The target is MraZ, a transcriptional regulator from Paracoccaceae, and the sequence used here may cover just one domain. The site is a largely hydrophobic helical surface beside a few strands and loops, with charged residues around its edge. The starting binder, an 89-residue miniprotein, lays its first two helices across it.

Target sequence: MIKRFRGEWTNKVDAKGRVSIPASFRRVLETCDPDWNESLFPSLVLVYGRKGSGCIEGYSIRSIQEVDDMISALPRYSKNREILERLLNSNSIQTQVDENGRIVLSSKLREMIGITGEALFAGMGEKFQIWNL

Starting binder: SDEAERNYRRINGDISDFVEGAEENLAELKEAVKAGASPQEIARLAKIVGTLRFMLKFDMDVFGIEPGLLKKMRKLEKEAKAYLDMLAQ

Backbone model:
């Protein structure tokens, strides 16, 4: 059972923004994607924030569902629940690993965190981080 | 740019509002304990505070939080943790 992102890797980002997801991270994404099978490619959710933060975070589908479940445990219509839902939903995007094991980081995301040629992938357990180098 | 500045202010405004609400929920839990509320009511409030504590700790580096607000969030998270730990004894 592979549910945790561990380790660090540096991968090249090409001119179109494609970057390989570490093989062990791809296994976690697959294991934690209820719609995945061997003929498909796993999905993930990228969470991002301000320009200059240096970092994007990646979540498996299961991991982001667990965060959503925690938020949903707050009282319905409460101010805090609405704020957290807005904060997370307005600063995230679901994407998919392609047939070559890569994701596309949009030019806007690359500019936001300062990634130009290489990206550091750092496992953080239930999530991973993508840093500029 | 004006767009980047508006997003920065919006995110930090939302987080500031969240912190204020979390302070209120922690205060509500403390008042309920002091008032001798039922174990069921205390458990309900503690679960809300526990969720808010987790979210105070969760993934804040990516959002670019103002240093002063970040310090306030970390202080509140620690206060909430300490109080919840005390209740669990």
């Amino acid at each position: 059972m592979i549910k945790r992102f561990r380790g660090e890797w540096t991968n090249k980002v090409d001119a179109k923004g494609r970057v390989s997801i570490p093989a062990s991270f791809r296994r976690v994404l697959e294991t934690c994607d209820p719609d995945w099978n061997e003929s498909l490619f796993p999905s993930l959710v990228l969470v991002y924030g301000r320009k200059g933060s240096g970092c994007i975070e990646g979540y498996s589908i299961r991991s982001i569902q667990e965060v959503d479940d925690m938020i949903s445990a707050l009282p319905r219509y409460s101010k805090n629940r609405e704020i957290l839902e807005r904060l997370l939903n307005s600063n995230s995007i679901q994407t998919q690993v392609d047939e070559n094991g890569r994701i596309v980081l949009s030019s806007k995301l690359r500019e936001m965190i300062g990634i130009t040629g290489e990206a550091l992938f750092a496992g953080m357990g239930e999530k991973f981080q993508i840093w500029n180098l | 740019s004006d767009e980047a500045e508006r997003n920065y202010r919006r995110i930090n405004g939302d987080i500031s509002d969240f912190v204020e609400g979390a302070e209120e929920n922690l205060a509500e839990l403390k008042e309920a304990v002091k008032a001798g509320a039922s174990p069921q009511e205390i458990a309900r409030l503690a679960k809300i505070v526990g969720t808010l504590r987790f979210m105070l700790k969760f993934d804040m580096d990516v959002f670019g939080i103002e240093p002063g607000l970040l310090k306030k969030m970390r202080k509140l998270e620690k206060e909430a943790k300490a109080y919840l730990d005390m209740l669990a004894q």

All structures here are computed, and every effect on binding is a judgement drawn from a predicted interface, not a measurement. Changes are always made in the binder, and each design is built on and compared with the running best, initially the starting binder.

## Design 1: positions 55 and 59

Leucine in place of Met55 and arginine in place of Asp59, both in helix 2, leave predicted binding about the same. Leucine keeps methionine's packing against target Ile71 and Leu84. Arginine removes a like-charge pairing with target Glu57 but trades the salt bridge to Lys127 for a backbone hydrogen bond, so gain and loss may cancel. Neither change is kept.

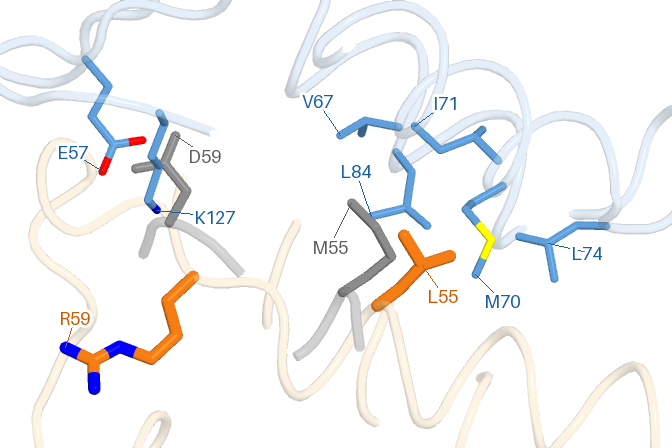
Leu55 and Arg59 near target Glu57, Ile71, Leu84 and Lys127, with old side chains gray, new ones orange and target residues blue. Throughout, dashed lines are the polar contacts of just the one model drawn; only those that persist from model to model count as bonds in the text.

## Design 2: positions 11 and 58

With leucine in place of both Ile11 (helix 1) and Phe58 (helix 2), predicted binding hardly moves. Residue 11 shifts from target Leu87 to Gly49 and Arg50. The smaller residue 58 leaves target Tyr59 and only grazes Val67, a loss that appears tolerable here. The running best stands.

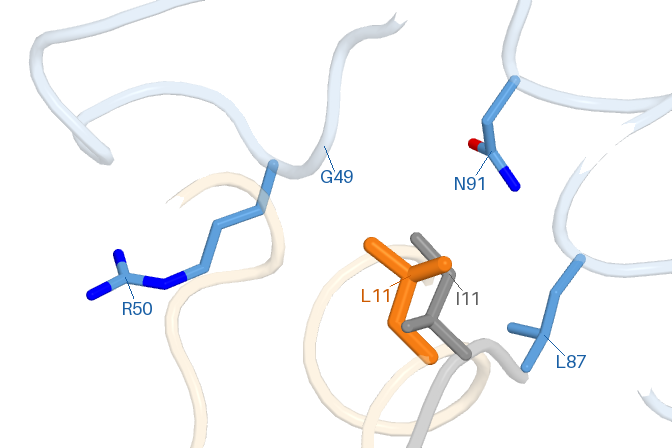
Leucine in place of Ile11, with target Gly49, Arg50 and Leu87.

## Design 3: positions 8 and 11

Tryptophan in place of Tyr8 and methionine in place of Ile11 make no clear difference to predicted binding. These helix 1 changes preserve aromatic packing on target Arg50 and aliphatic packing on target Leu87, respectively. Both are set aside.

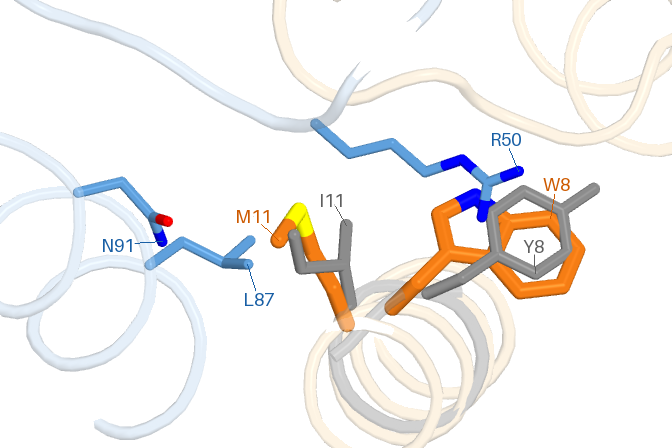
Trp8 and Met11 with target Arg50, Leu87 and Asn91.

## Design 4: positions 10 and 22

Glutamine in place of Arg10, with histidine in place of Ala22, gives an equivalent predicted binder. Both helix 1 positions seem peripheral: residue 10 brushes target Ser90 before and Arg86 after, while residue 22 only skims target Asn80 in either form. Neither change is retained.

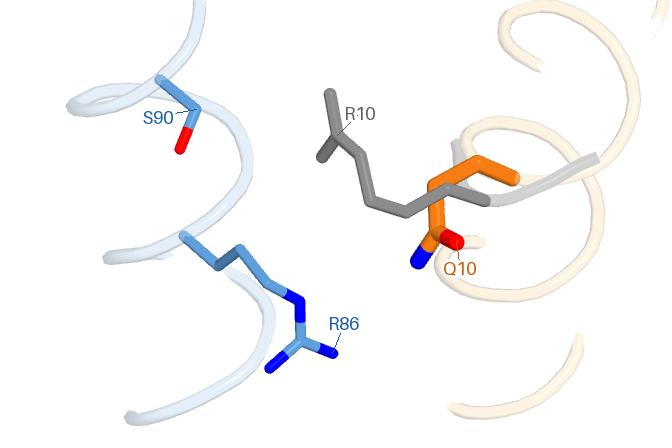
Glutamine in place of Arg10, with target Arg86 and Ser90.

## Design 5: positions 52 and 63

Alanine in place of Leu52 and tyrosine in place of Phe63 are predicted to weaken binding. In the running best, Leu52 of helix 2 rests on target Leu74 and Asn80, and Phe63, in the following loop, on target Val47, Gly49, Leu87 and Asn91. The new complex cannot be modelled reliably, so lost bulk and a poorly accommodated hydroxyl remain only possible explanations.

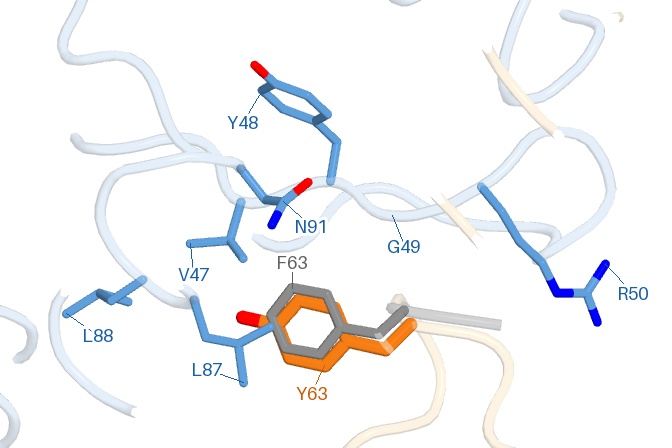
Tyrosine in place of Phe63, with target Val47, Gly49, Leu87 and Asn91.

## Design 6: position 62

Asparagine in place of Val62 yields a poorer predicted binder. At the end of helix 2, valine packs against target Val47, Tyr48 and Ile56, and its backbone hydrogen-bonds with that of Gly49. Asparagine packs only against target Glu57, apparently giving up nonpolar contact without finding a partner for its amide.

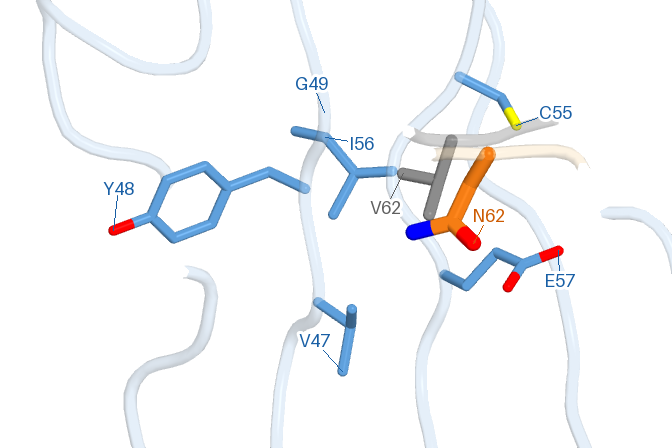
Asparagine in place of Val62, with target Val47, Tyr48, Ile56 and Glu57.

## Design 7: positions 4, 8 and 64

Tryptophan in place of Ala4, asparagine in place of Tyr8 and tyrosine in place of Gly64 are together predicted to strengthen binding. Early in helix 1, where alanine has no lasting contact, the broad indole ring reaches target Tyr48, Lys51, Lys108 and Met112. Residue 8 lets go of target Arg50, and Tyr64 in the loop now packs there. The added aromatic surface plausibly helps, though no change is tested alone. This becomes the running best.

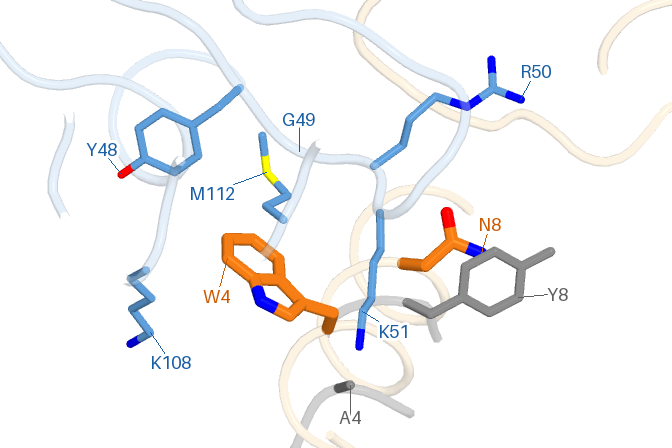
Trp4 and Asn8 with target Tyr48, Arg50, Lys51, Lys108 and Met112.

## Design 8: position 62

On this new background, asparagine in place of Val62 is predicted to bind more weakly. Valine's packing on target Val47, Tyr48 and Glu57 and its backbone hydrogen bond with Arg50 give way to packing on Arg50 alone. The amide again goes unpaired, and binder Asp59 loses its links to target Lys127 and Gln129.

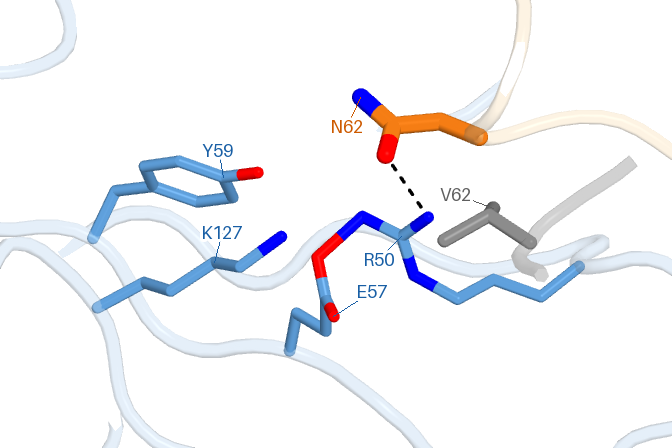
Asparagine in place of Val62 near target Arg50, Glu57 and Tyr59, with the old binder laid onto the new pose.

## Design 9: positions 3 and 7

Leucine in place of both Glu3 and Asn7 makes a far poorer predicted binder. These helix 1 residues supply a salt bridge to target Lys108 and a hydrogen bond to target Asn91, respectively. Leucine can form neither and offers almost no packing in return, suggesting that this stretch suits polar side chains.

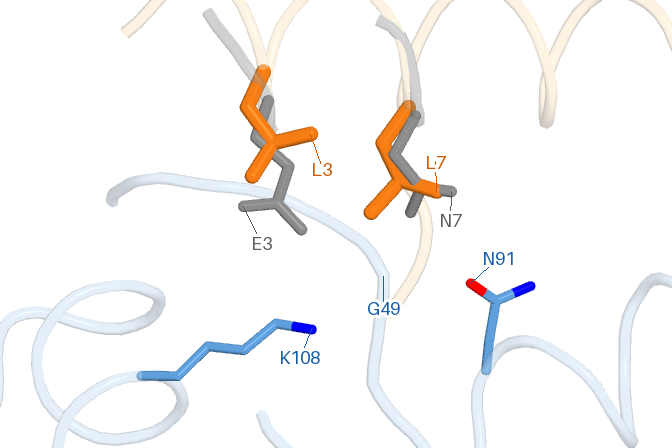
Leu3 and Leu7 with target Gly49, Asn91 and Lys108.

## Design 10: position 3

Methionine in place of Glu3 is predicted to weaken binding. The salt bridge to target Lys108 disappears, and methionine finds no stable contact. This single change supports a role for the negative charge, and its milder outcome suggests that Leu7 adds to the penalty in design 9.

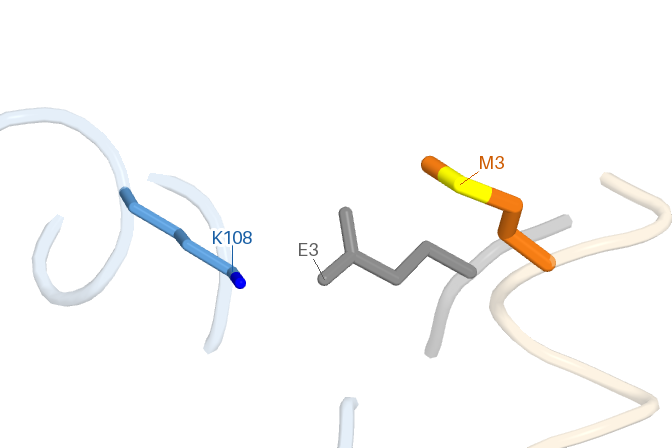
Methionine in place of Glu3, with target Lys108.

## Design 11: positions 7 and 54

The design with glutamate in place of Asn7 and arginine in place of Phe54 is predicted to bind more tightly. Residue 7 exchanges its hydrogen bond to target Asn91 for packing and a salt bridge with Arg50. In helix 2, arginine's long side chain takes over the packing on target Met70. Binder Asn8 also gains a hydrogen bond to the backbone of target Lys51. Charge pairing with this basic loop may explain the gain, but the two changes are not separated. Both enter the running best.

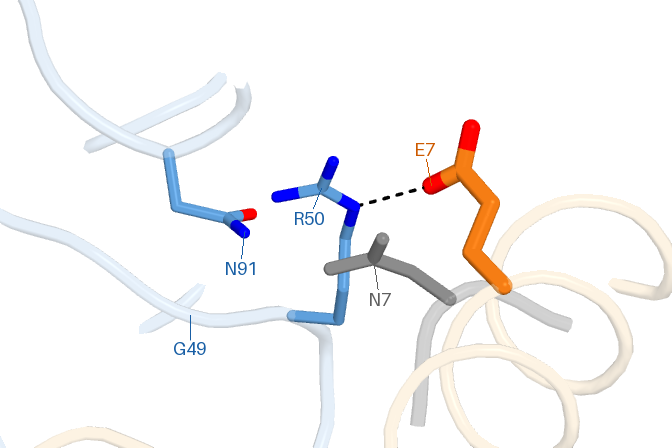
Glutamate in place of Asn7, with target Gly49, Arg50 and Asn91.

## Design 12: position 63

Histidine in place of Phe63 is predicted to weaken binding sharply. Phenylalanine packs on target Gly49 and Asn91, whereas the smaller, more polar ring makes only glancing contacts in that area. Aromatic character alone seems insufficient here.

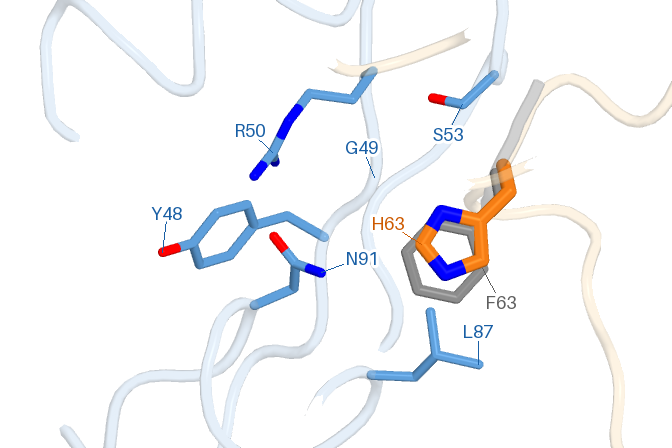
Histidine in place of Phe63, with target Gly49, Leu87 and Asn91.

## Design 13: position 61

Threonine in place of Asp61 produces a much poorer predicted binder. Despite lying near the like-charged target Glu57, this helix 2 aspartate hydrogen-bonds to Gln129, packs on Trp131 and makes backbone hydrogen bonds with Gly54 and Cys55. Threonine keeps none of these, and binder Glu7 loses its salt bridge too. The lost network probably outweighs any relief from repulsion.

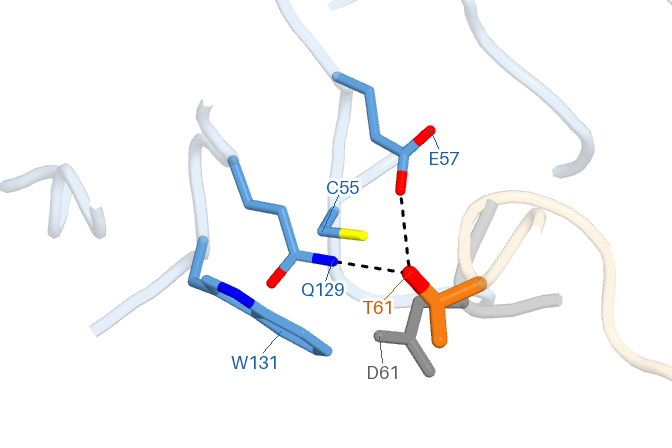
Threonine in place of Asp61, with target Cys55, Glu57, Gln129 and Trp131.

## Design 14: positions 7, 17 and 52

With isoleucine in place of Glu7, histidine in place of Asp17 and phenylalanine in place of Leu52, the binder is predicted to bind far more weakly. Isoleucine forfeits the salt bridge to target Arg50, and the bulkier Phe52 keeps target Asn80 but loses Leu74. Residue 17, in helix 1, stays at the margin. Either loss could be responsible.

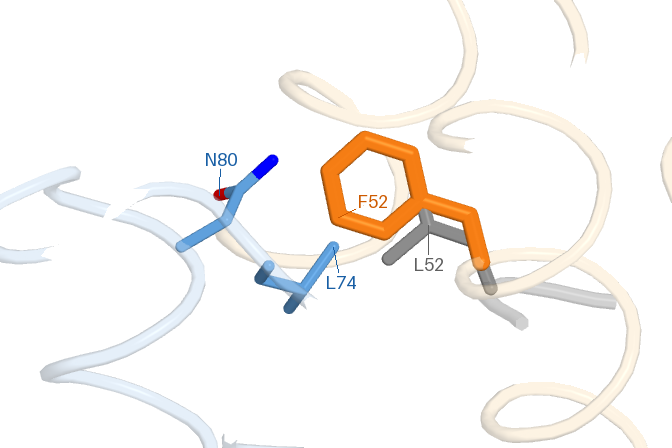
Phenylalanine in place of Leu52, with target Leu74 and Asn80.

## Design 15: position 62

Asparagine in place of Val62, now alongside Glu7 and Arg54, gives a better predicted binder. Like valine, it packs on target Val47, and although contacts with Tyr48, Ser53 and Glu57 go, it both packs against and hydrogen-bonds to Tyr59. Binder Glu7 meanwhile moves its salt bridge from target Arg50 to Lys51. Set beside designs 6 and 8, this suggests that asparagine pays off only when the pose gives it a hydrogen-bond partner. It joins the running best.

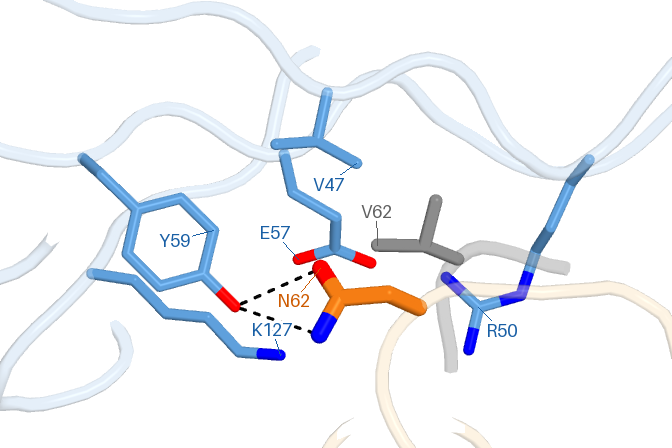
Asparagine in place of Val62 near target Val47 and Tyr59, with the old binder laid onto the new pose.

## Design 16: positions 8, 21 and 62

Tryptophan in place of Asn8, leucine in place of Gly21 and glycine in place of Asn62 are predicted to weaken binding greatly. Residue 8 swaps its hydrogen bond with target Lys51 for packing on Arg50, and glycine abandons target Val47 and Tyr59. Leu21 in helix 1 adds packing on target Lys79 and Asn80, apparently too little to compensate. The binder also shifts position, making the cause hard to assign.

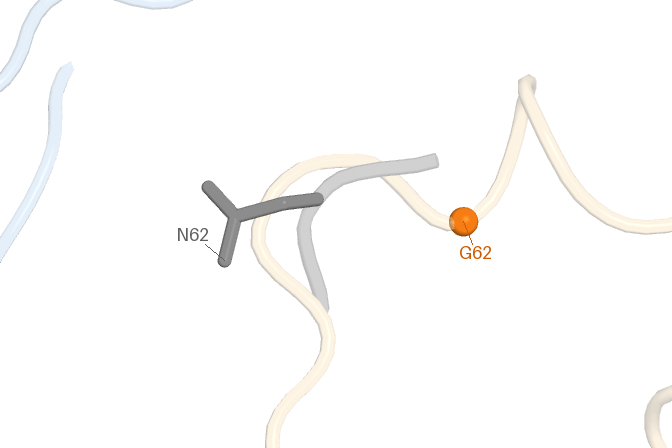
Glycine in place of Asn62, with the old binder laid onto the new pose and no target residue near enough to draw.

## Design 17: positions 54 and 61

A far poorer predicted binder results from methionine in place of Arg54 and asparagine in place of Asp61. Packing on target Met70 loosens, and residue 61 loses its backbone hydrogen bonds to target Arg50 and Lys127. Together with design 13, this hints that the carboxylate matters, although Met54 may share the blame.

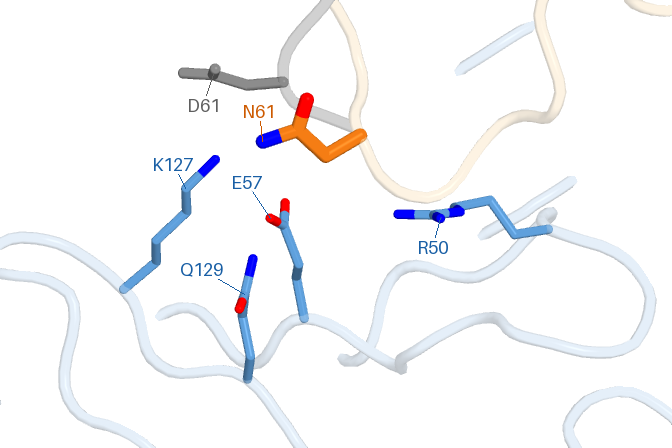
Asparagine in place of Asp61, with target Arg50, Lys127 and Gln129.

## Design 18: position 63

Glycine in place of Phe63 is predicted to bind much more weakly. Packing on target Gly49, Leu87 and Asn91 shrinks to a slight touch on Gly49. Binder Glu7 and Asn8 also lose their bonds to target Lys51, so the ring may help hold the neighbouring interface in position.

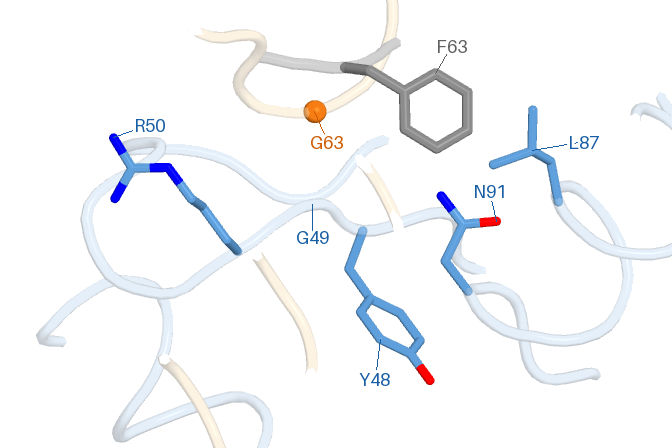
Glycine in place of Phe63, with target Gly49, Leu87 and Asn91.

## Design 19: positions 4 and 63

Glutamate in place of Trp4 and serine in place of Phe63 are predicted to weaken binding severely. Residue 4 keeps target Lys51 but loses Gly52, Lys108, Glu111 and Met112, while serine leaves phenylalanine's site and just brushes target Ser53. The pose moves. Since replacing Phe63 alone is already costly, tryptophan's share is uncertain.

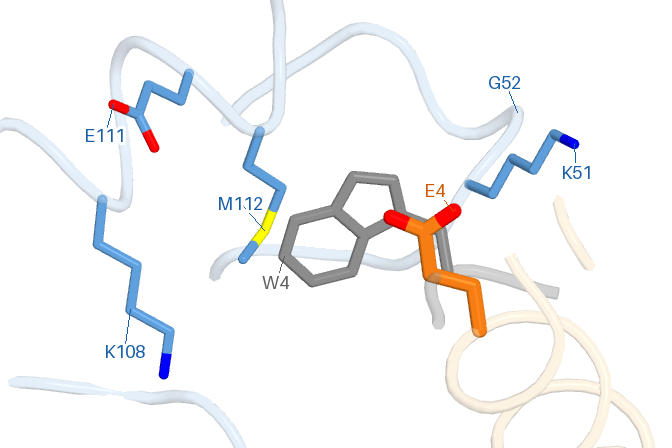
Glutamate in place of Trp4, with target Lys51, Lys108, Glu111 and Met112.

## What the predictions favor

Design 15 is the best overall, a far better predicted binder than the start, with a confidently modelled interface. It carries Trp4, Glu7, Asn8, Arg54, Asn62 and Tyr64.

Final binder: SDEWERENRRINGDISDFVEGAEENLAELKEAVKAGASPQEIARLAKIVGTLRRMLKFDMDNFYIEPGLLKKMRKLEKEAKAYLDMLAQ

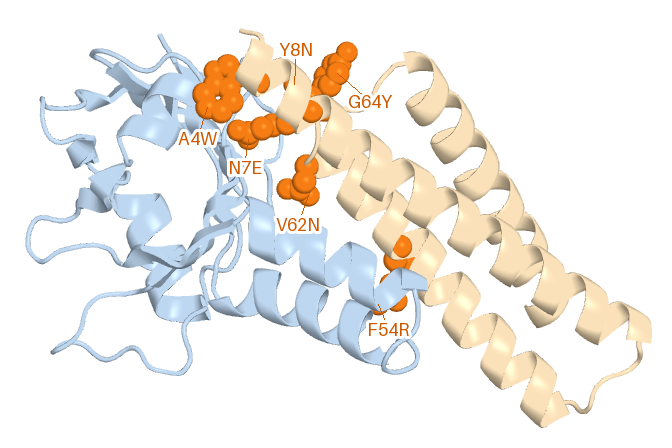
The final complex, with the target pale blue, the binder pale orange and side chains that differ from the start as orange spheres.

The predictions favor a hydrophobic centre, with binder Ile15, Phe18, Leu52, Met55 and Phe58 covering target Val67, Ile71, Leu74, Leu84 and Leu87. Single changes point most strongly to phenylalanine at 63 and aspartate at 61. Asparagine at 62 is favored when it can reach target Tyr59.

At the target's basic edge, the favored combination is a large aromatic at 4, glutamate at 3 and 7, asparagine at 8 and tyrosine at 64, although the Glu3 salt bridge is not among the final contacts. Positions 10, 11 and 22 appear tolerant. The predictions argue against hydrophobic residues at 3 or 7, removing the charge at 61, and small or polar residues at 63.